Student: The target is a histidine phosphatase family protein from Thermoleophilia: MIVYFTRHGESVANVADRTMEAEPADADRLSERGHEQARGLGKRLEGEGIEAILASPFGRAQETAQGIGDVLGLGYETDPDLFEVRQSDAYRAASPHYAGTGHVSWMPDHPPEHAEPGAESFAQIVQRVVNVQRRLEERINGERILCVSHWGFLHFFLGAAIFREAFSPQHLPALYRISHMNTGITVFQKRRDYLIEGIRFDGWALQTWNDQDHL

The starting minibinder is: MSQKEKFEKIVDLVKSLGYDVKTKENKRVGSYELKAKKKGSNDSVNVWVFKRDIAAIIWKDGGEDPALNKPLDDIEEYLVELAKALLFPR

Computed backbone of the complex, before any changes:
């Protein structure tokens, strides 16, 4: 099966962070550029045979899914596990506009179950990835699905796909060096009985990461 | 206990805690969804009951709480945890 992912369009929070300005009270929405990005992605995905859109429950992802769906003639569904990785209370208090890594929440030497106050643990985020993978596998054979999610979730999905059961906090510094743009296109394939020279490569395989040709 | 019966237990719990509840069955996915708002406040909760797991997002005191995810077979434990999350401050 083939699954498309994207990062939500540019949000008001992304703009405030980039411009070093105070975030408005209701910043969980797309900027004007973010709406343009969502429509542009919709046009880019015409003819790809997308049949369903799943979105994170956050407003910025919902608005992105709506914009893509308006172009494709599709509604969208919410998957609660597509939401952004939850940073610690201390991280949010110190840098509410920071779009960087969860470096204060998940250190390489932390056990997977370690959770800073107000944060998810590494193990909790991996469990959300596994839940999404299972729900995608339970859908109709050959259904082409677009998932609208976030920077942190996409990196955890990638880490789980590459490292599988060995995925651990020590991998995050390397993974977090790989960028993902708003509305970039990422594609995974779920493979079965996939052999190269007798070595099994089954599972979720990365085919495309952060394709920006429509931007 | 069936997936639907487990969902109905969650609905009954959330109503008993003073929430106005709306429900939806997603027959395409085989899931049940609850959306609920607490009377006289901006507090809300969404719960999804999937084939194999339960998830929730809680909006409380102007913030988002982590999702409460459990296997579907752990319904009694889930009801206790959901009640605690809805009754007590974060």
């Amino acid at each position: 099966m083939i699954v498309y992912f994207t990062r939500h369009g540019e949000s008001v929070a992304n703009v405030a962070d980039r411009t070093m300005e105070a975030e408005p009270a209701d910043a969980d929405r797309l900027s004007e550029r973010g709406h343009e990005q969502a429509r542009g992605l919709g046009k880019r995905l015409e003819g790809e045979g997308i049949e369903a859109i799943l979105a994170s429950p956050f407003g910025r992802a919902q608005e992105t899914a709506q914009g893509i769906g308006d172009v494709l003639g599709l509604g969208y569904e919410t998957d609660p596990d597509l939401f952004e990785v939850r940073q610690s209370d201390a991280y949010r208090a110190a840098s509410p506009h920071y779009a960087g890594t969860g470096h204060v929440s998940w250190m390489p030497d932390h056990p997977p179950e370690h959770a800073e106050p107000g944060a998810e643990s590494f193990a909790q985020i991996v469990q959300r990835v596994v839940n999404v993978q299972r729900r995608l596998e339970e859908r109709i054979n050959g259904e082409r699905i677009l998932c609208v999610s976030h920077w942190g979730f996409l990196h955890f999905f990638l880490g789980a796909a590459i490292f599988r059961e060995a995925f651990s906090p020590q991998h995050l510094p390397a993974l977090y060096r790989i960028s993902h743009m708003n509305t970039g296109i990422t594609v995974f394939q779920k493979r079965r009985d996939y052999l190269i020279e007798g070595i099994r490569f089954d599972g979720w395989a990365l085919q495309t990461w952060n394709d920006q040709d429509h931007l | 206990m069936s997936q639907k019966e487990k969902f109905e237990k969650i609905v009954d719990l959330v109503k008993s805690l003073g929430y106005d509840v709306k429900t939806k069955e997603n027959k395409r996915v085989g899931s049940y969804e609850l959306k609920a708002k607490k009377k006289g406040s901006n507090d809300s909760v969404n719960v999804w009951v999937f084939k194999r797991d339960i998830a929730a997002i809680i909006w409380k005191d102007g913030g988002e709480d982590p999702a409460l995810n459990k296997p579907l077979d752990d319904i009694e434990e889930y009801l206790v945890e959901l009640a605690k999350a809805l009754l007590f401050p974060r």

Tutor: All structures and binding effects here are computed, and would need experiments to confirm them.

Student: What does mutating the binder with R28H, D53E and R90K do to affinity?

Tutor: It reduces predicted affinity. The starting binder's R28, D53 and R90 form salt bridges with target E143, R135 and D89, respectively. Changing their reach or charge may disrupt these, but the candidate has no reliable pose to check.

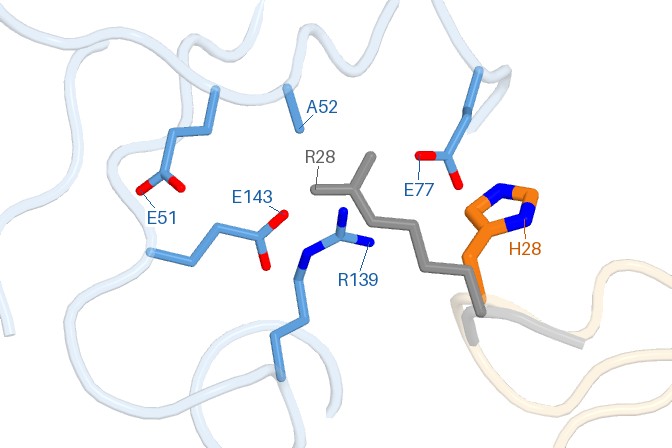
R28H overlaid on the earlier pose near target R139 and E143, with the old side chain gray, the new orange and target residues blue. These views use one predicted model apiece and draw its polar contacts as dashes; the description keeps to bonds found in a majority of the models.

Student: Do K51Y, P66K and R90F improve affinity?

Tutor: No, predicted affinity drops. Binder K51 only grazes the target, but P66 rests against target R86, where lysine could be repelled, and phenylalanine cannot keep R90's salt bridge. The candidate's placement is uncertain.

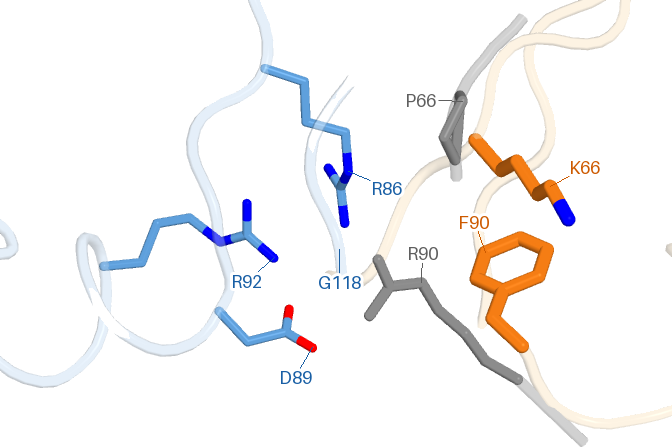
R90F and P66K overlaid on the earlier pose near target R86, D89 and R92.

Student: Is the W48L, I57F, P66Q candidate worth pursuing?

Tutor: No, it is predicted to bind worse. Binder W48 covers target T78 and P80, while I57 touches target P57 and F83. Resizing these strand residues may spoil the fit, though no dependable pose emerges.

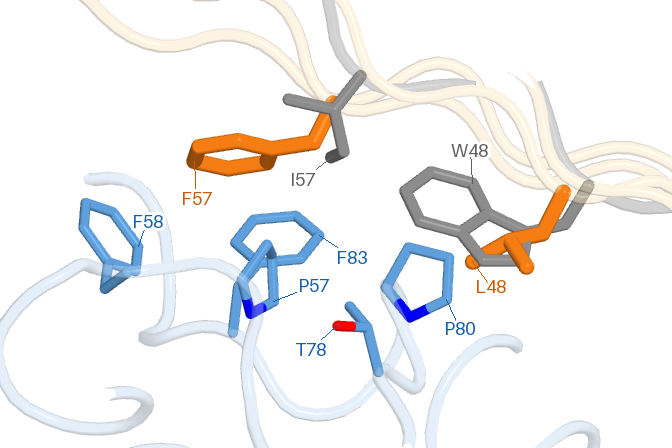
I57F and W48L near target P57, T78, P80 and F83.

Student: How do V29T, E64M and A67T affect affinity?

Tutor: They raise predicted affinity, making this the template, the design that further mutations build on. Binder M64 keeps glutamate's contact with target F58 and backbone hydrogen bond to target R86, and adds target F83. Methionine plausibly suits these aromatic rings better than a charge does. Both new threonines barely reach the target, and binder positions 57 and 67 lose their packing against target F83.

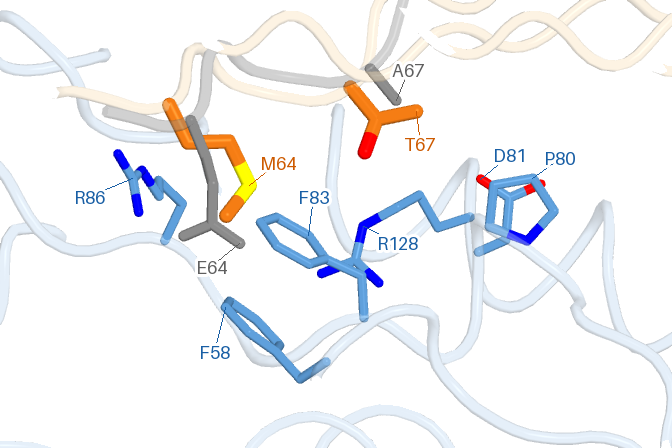
E64M and A67T near target F58, F83 and R86.

Student: Is affinity better with F50A, D53E and N69D?

Tutor: No, predicted affinity falls sharply, with no trustworthy pose. Alanine removes the binder's loop ring that lies against target P80 and R135. N69D also turns a hydrogen-bond partner of target D81 into a like charge.

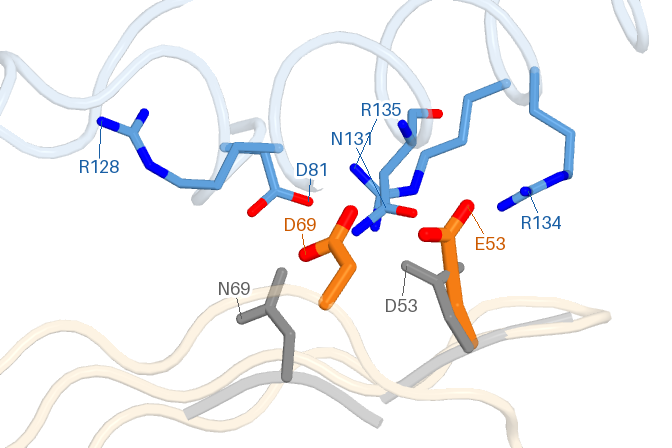
D53E and N69D overlaid on the earlier pose near target D81 and R135.

Student: Are A55K, A56G and P66N worth keeping?

Tutor: Yes, predicted binding is far better, and this becomes the template. Binder K55 retains alanine's packing on target P80 and adds a salt bridge to target D81, a sensible use of lysine's greasy stem and charged tip. Binder W59 also gains target P57 and F58. Neither G56 nor N66 makes steady contact, and binder R52 and D53 lose salt bridges. No mutation can take sole credit.

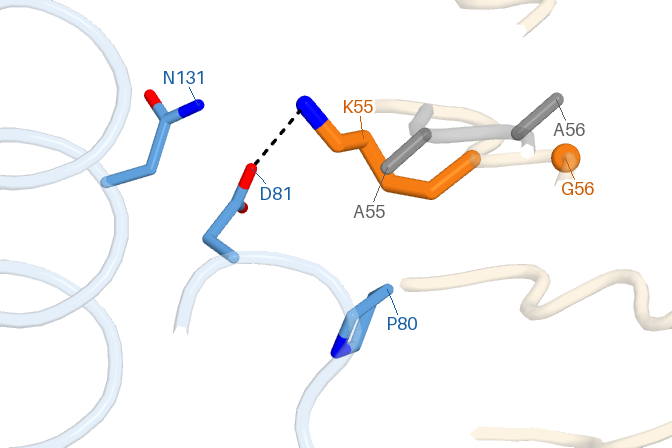
A55K and A56G near target P80, D81 and N131.

Student: What happens to affinity with D65E, T67I and R90D?

Tutor: It is predicted to fall. Binder E65 keeps a backbone hydrogen bond to target R86, I67 packs against target F83, and R52 regains its salt bridge to target E138. Binder M64 stops packing against target R86 and position 90 loses a faint contact, but these shifts don't clearly explain the decline.

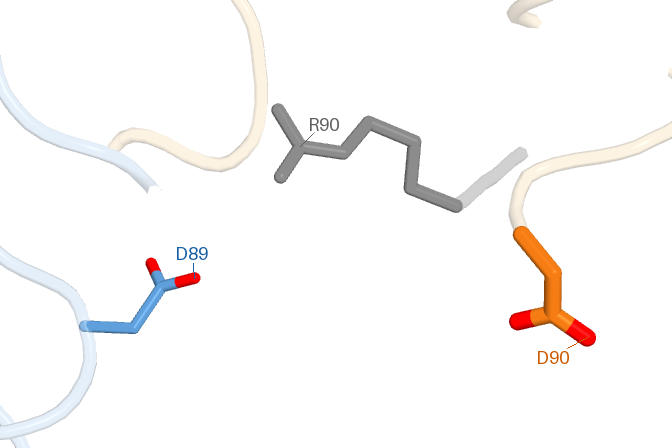
R90D near target D89.

Student: Do K24I, D53G and M64K strengthen binding?

Tutor: No, predicted binding is much weaker, and the pose is unresolved. Binder K24 and D53 contribute little contact in the template. M64, however, lies against target F58, F83 and R86, where a positive charge is probably unwelcome.

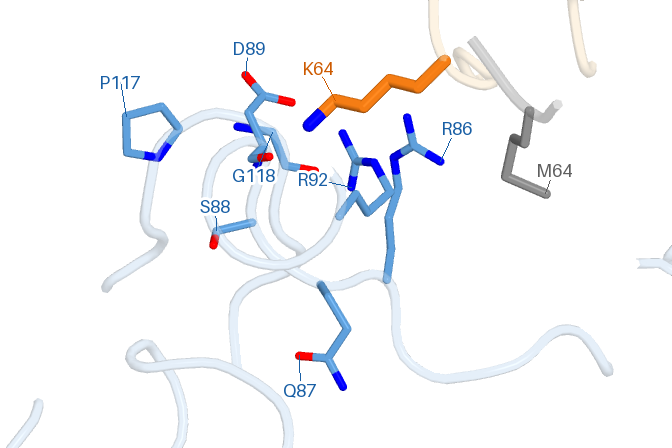
M64K overlaid on the earlier pose near target R86 and D89.

Student: Is the K24E, E33L, F50L candidate promising?

Tutor: No, it is expected to bind far worse and has no convincing placement. Only binder F50 steadily touches the target among these three, so leucine may be a poor substitute for its flat ring.

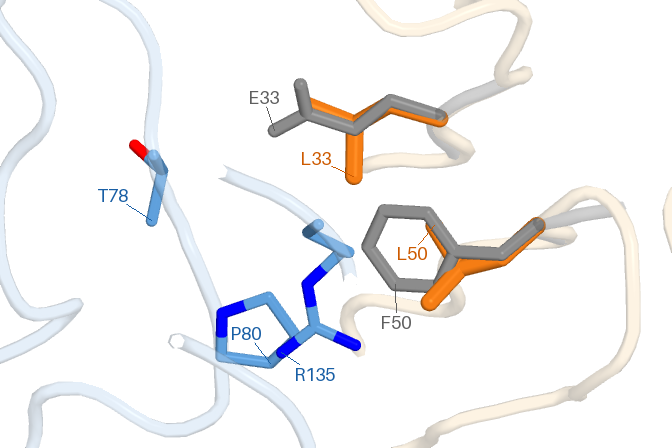
F50L and E33L overlaid on the earlier pose near target T78, P80 and R135.

Student: What do K24S, W48F and F50Y do to affinity?

Tutor: They greatly reduce predicted affinity. Both new rings keep the old packing partners, but binder F48 lacks tryptophan's ring NH and loses the hydrogen bond to target T78's backbone. Binder R52 also stops packing against target R134. Aromatic character alone seems insufficient.

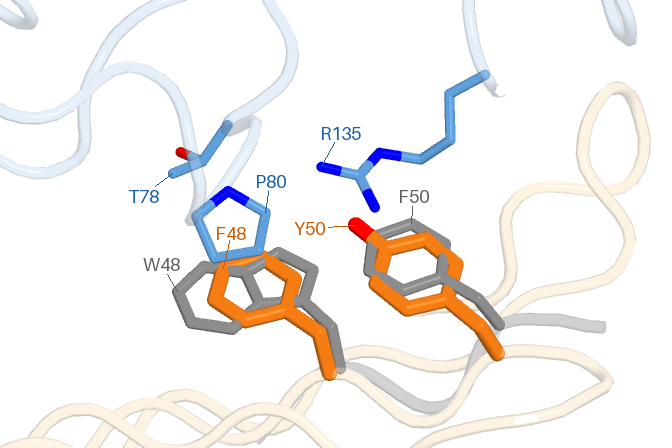
W48F and F50Y near target T78, P80 and R135.

Student: Does affinity improve with T29W, I57F and W59A?

Tutor: No, predicted affinity drops steeply. Binder W29 gains target L54 and F57 gains target F83, but A59 gives up target P57 and F58. Binder W48 and M64 both lose hydrogen bonds, and M64 leaves target F83. The added bulk may displace better contacts.

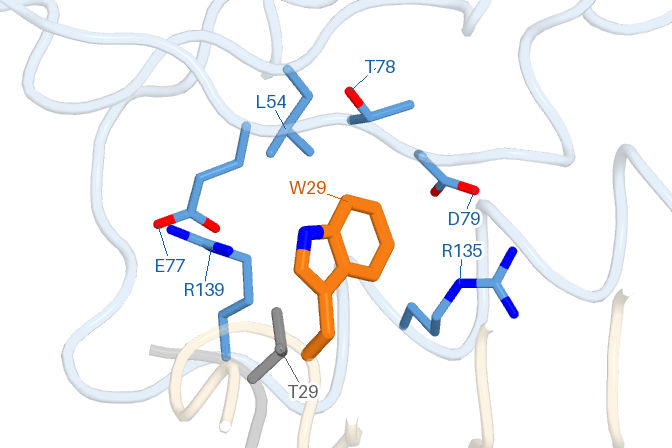
T29W near target L54, E77 and R139.

Student: Are E33D, F50L and R52A worth pursuing?

Tutor: No, predicted binding is much worse, without a settled pose. The binder's F50 ring goes again, along with R52, which packs against target R134 despite their like charges. Losing both may leave that target helix poorly covered.

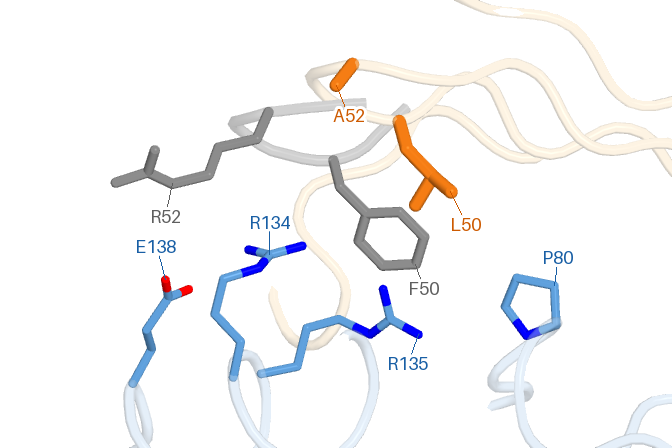
F50L and R52A near target P80, R134 and R135.

Student: How does affinity respond to F50Q, D53W and W59K?

Tutor: Predicted affinity falls a long way. The binder trades rings that cover target P80, P57 and F58 for polar chains, and adds bulk at position 53 beside target N131 and R135. Either could hurt, but the pose is too uncertain to say.

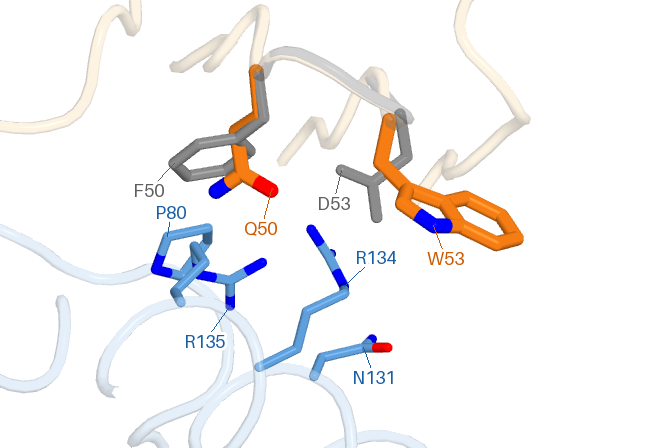
D53W and F50Q overlaid on the earlier pose near target P80, N131 and R135.

Student: Do Q3L, S41T and L68V improve affinity?

Tutor: Yes, predicted affinity improves, and this becomes the template. None of these binder positions steadily touches the target, before or after. Binder D53 recovers its salt bridge with target R135, while also nearing the like-charged target D81. Any benefit is presumably indirect.

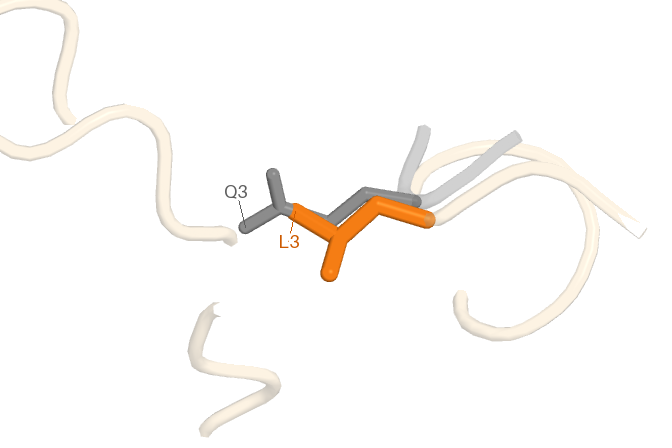
Q3L, with no target residue close enough to draw.

Student: Is the F50V, K55Q, I57F candidate worth keeping?

Tutor: No, it is predicted to bind far worse, with no reliable pose. All three original binder residues touch target P80, so that patch is reshaped at once, and neutral glutamine cannot form a salt bridge with target D81.

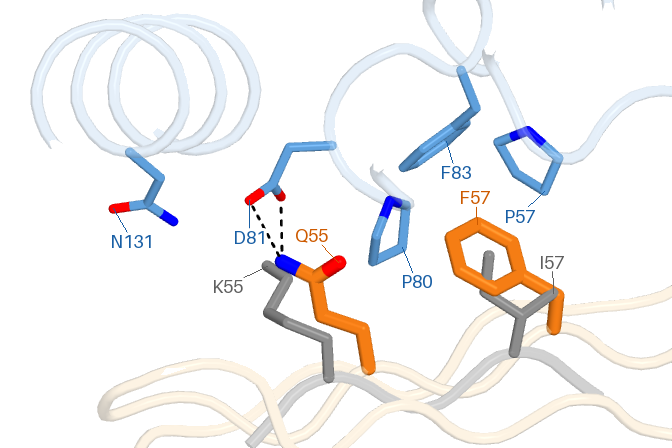
I57F and K55Q near target P57, P80, D81 and F83.

Student: What do N26S, F50W and M64D do to affinity?

Tutor: They lower predicted affinity sharply, leaving the placement unclear. Serine may fall short of binder N26's hydrogen bond to target E77, tryptophan may crowd target P80 and R135, and aspartate puts a charge beside target F58 and F83.

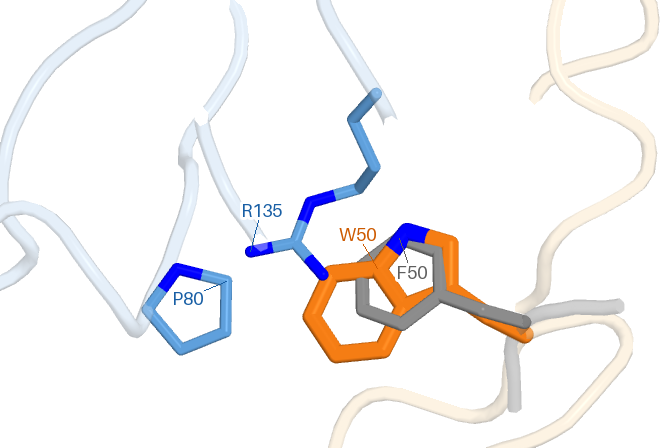
F50W near target P80 and R135.

Student: Is binding stronger with R52Y, K55L and I57V?

Tutor: No, predicted binding is far weaker, and no firm pose appears. Leucine cannot pair with target D81 as binder K55 does, valine offers less surface to target P57 and P80, and tyrosine may fit target R134 less well than binder R52.

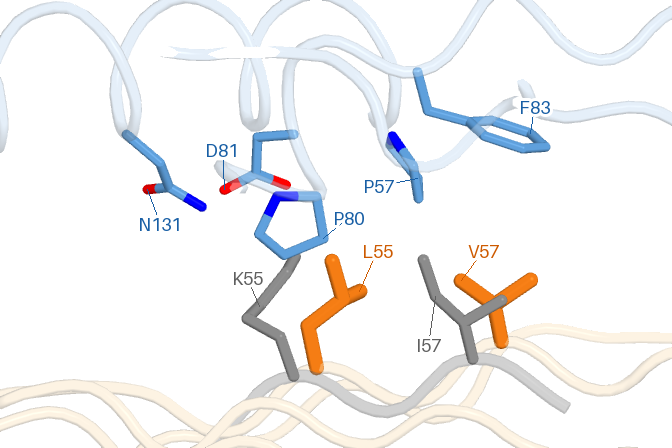
K55L and I57V near target P57, P80 and D81.

Student: Which design is best overall, and what does this target want?

Tutor: The best carries Q3L, V29T, S41T, A55K, A56G, E64M, P66N, A67T and L68V. It is predicted to bind far better than the start, with a confidently modelled interface: MSLKEKFEKIVDLVKSLGYDVKTKENKRTGSYELKAKKKGTNDSVNVWVFKRDIKGIIWKDGGMDNTVNKPLDDIEEYLVELAKALLFPR

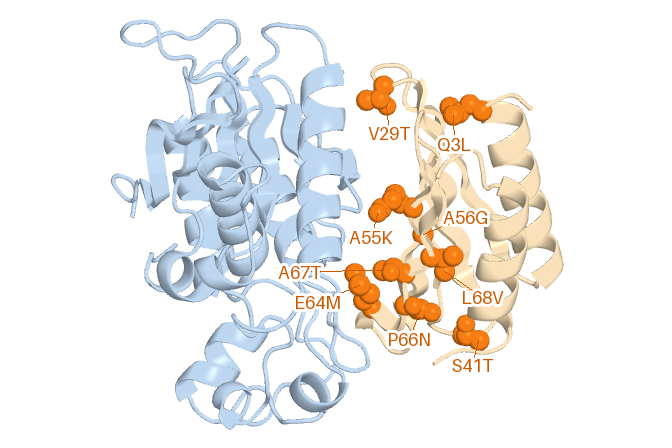
The final complex, with the target pale blue, the binder pale orange and side chains that differ from the start as orange spheres.

Tutor: The predictions favor nonpolar cover for target P57, F58, P80 and F83, supplied by binder W48, F50, I57, W59 and M64, with T67 alongside. Tryptophan at 48 also hydrogen-bonds to the target's backbone.

Around that core, they favor matched polar partners: binder K55 for target D81, binder D53 for target R134 and R135, binder R28 for target E143, and binder N26 for target E77.

They argue against putting a charge at binder position 64, removing K55's charge, resizing I57 or shrinking W48 or W59. Every candidate replacing F50 fares far worse, even with another aromatic. Since mutations always come in threes, each single-position preference remains an inference.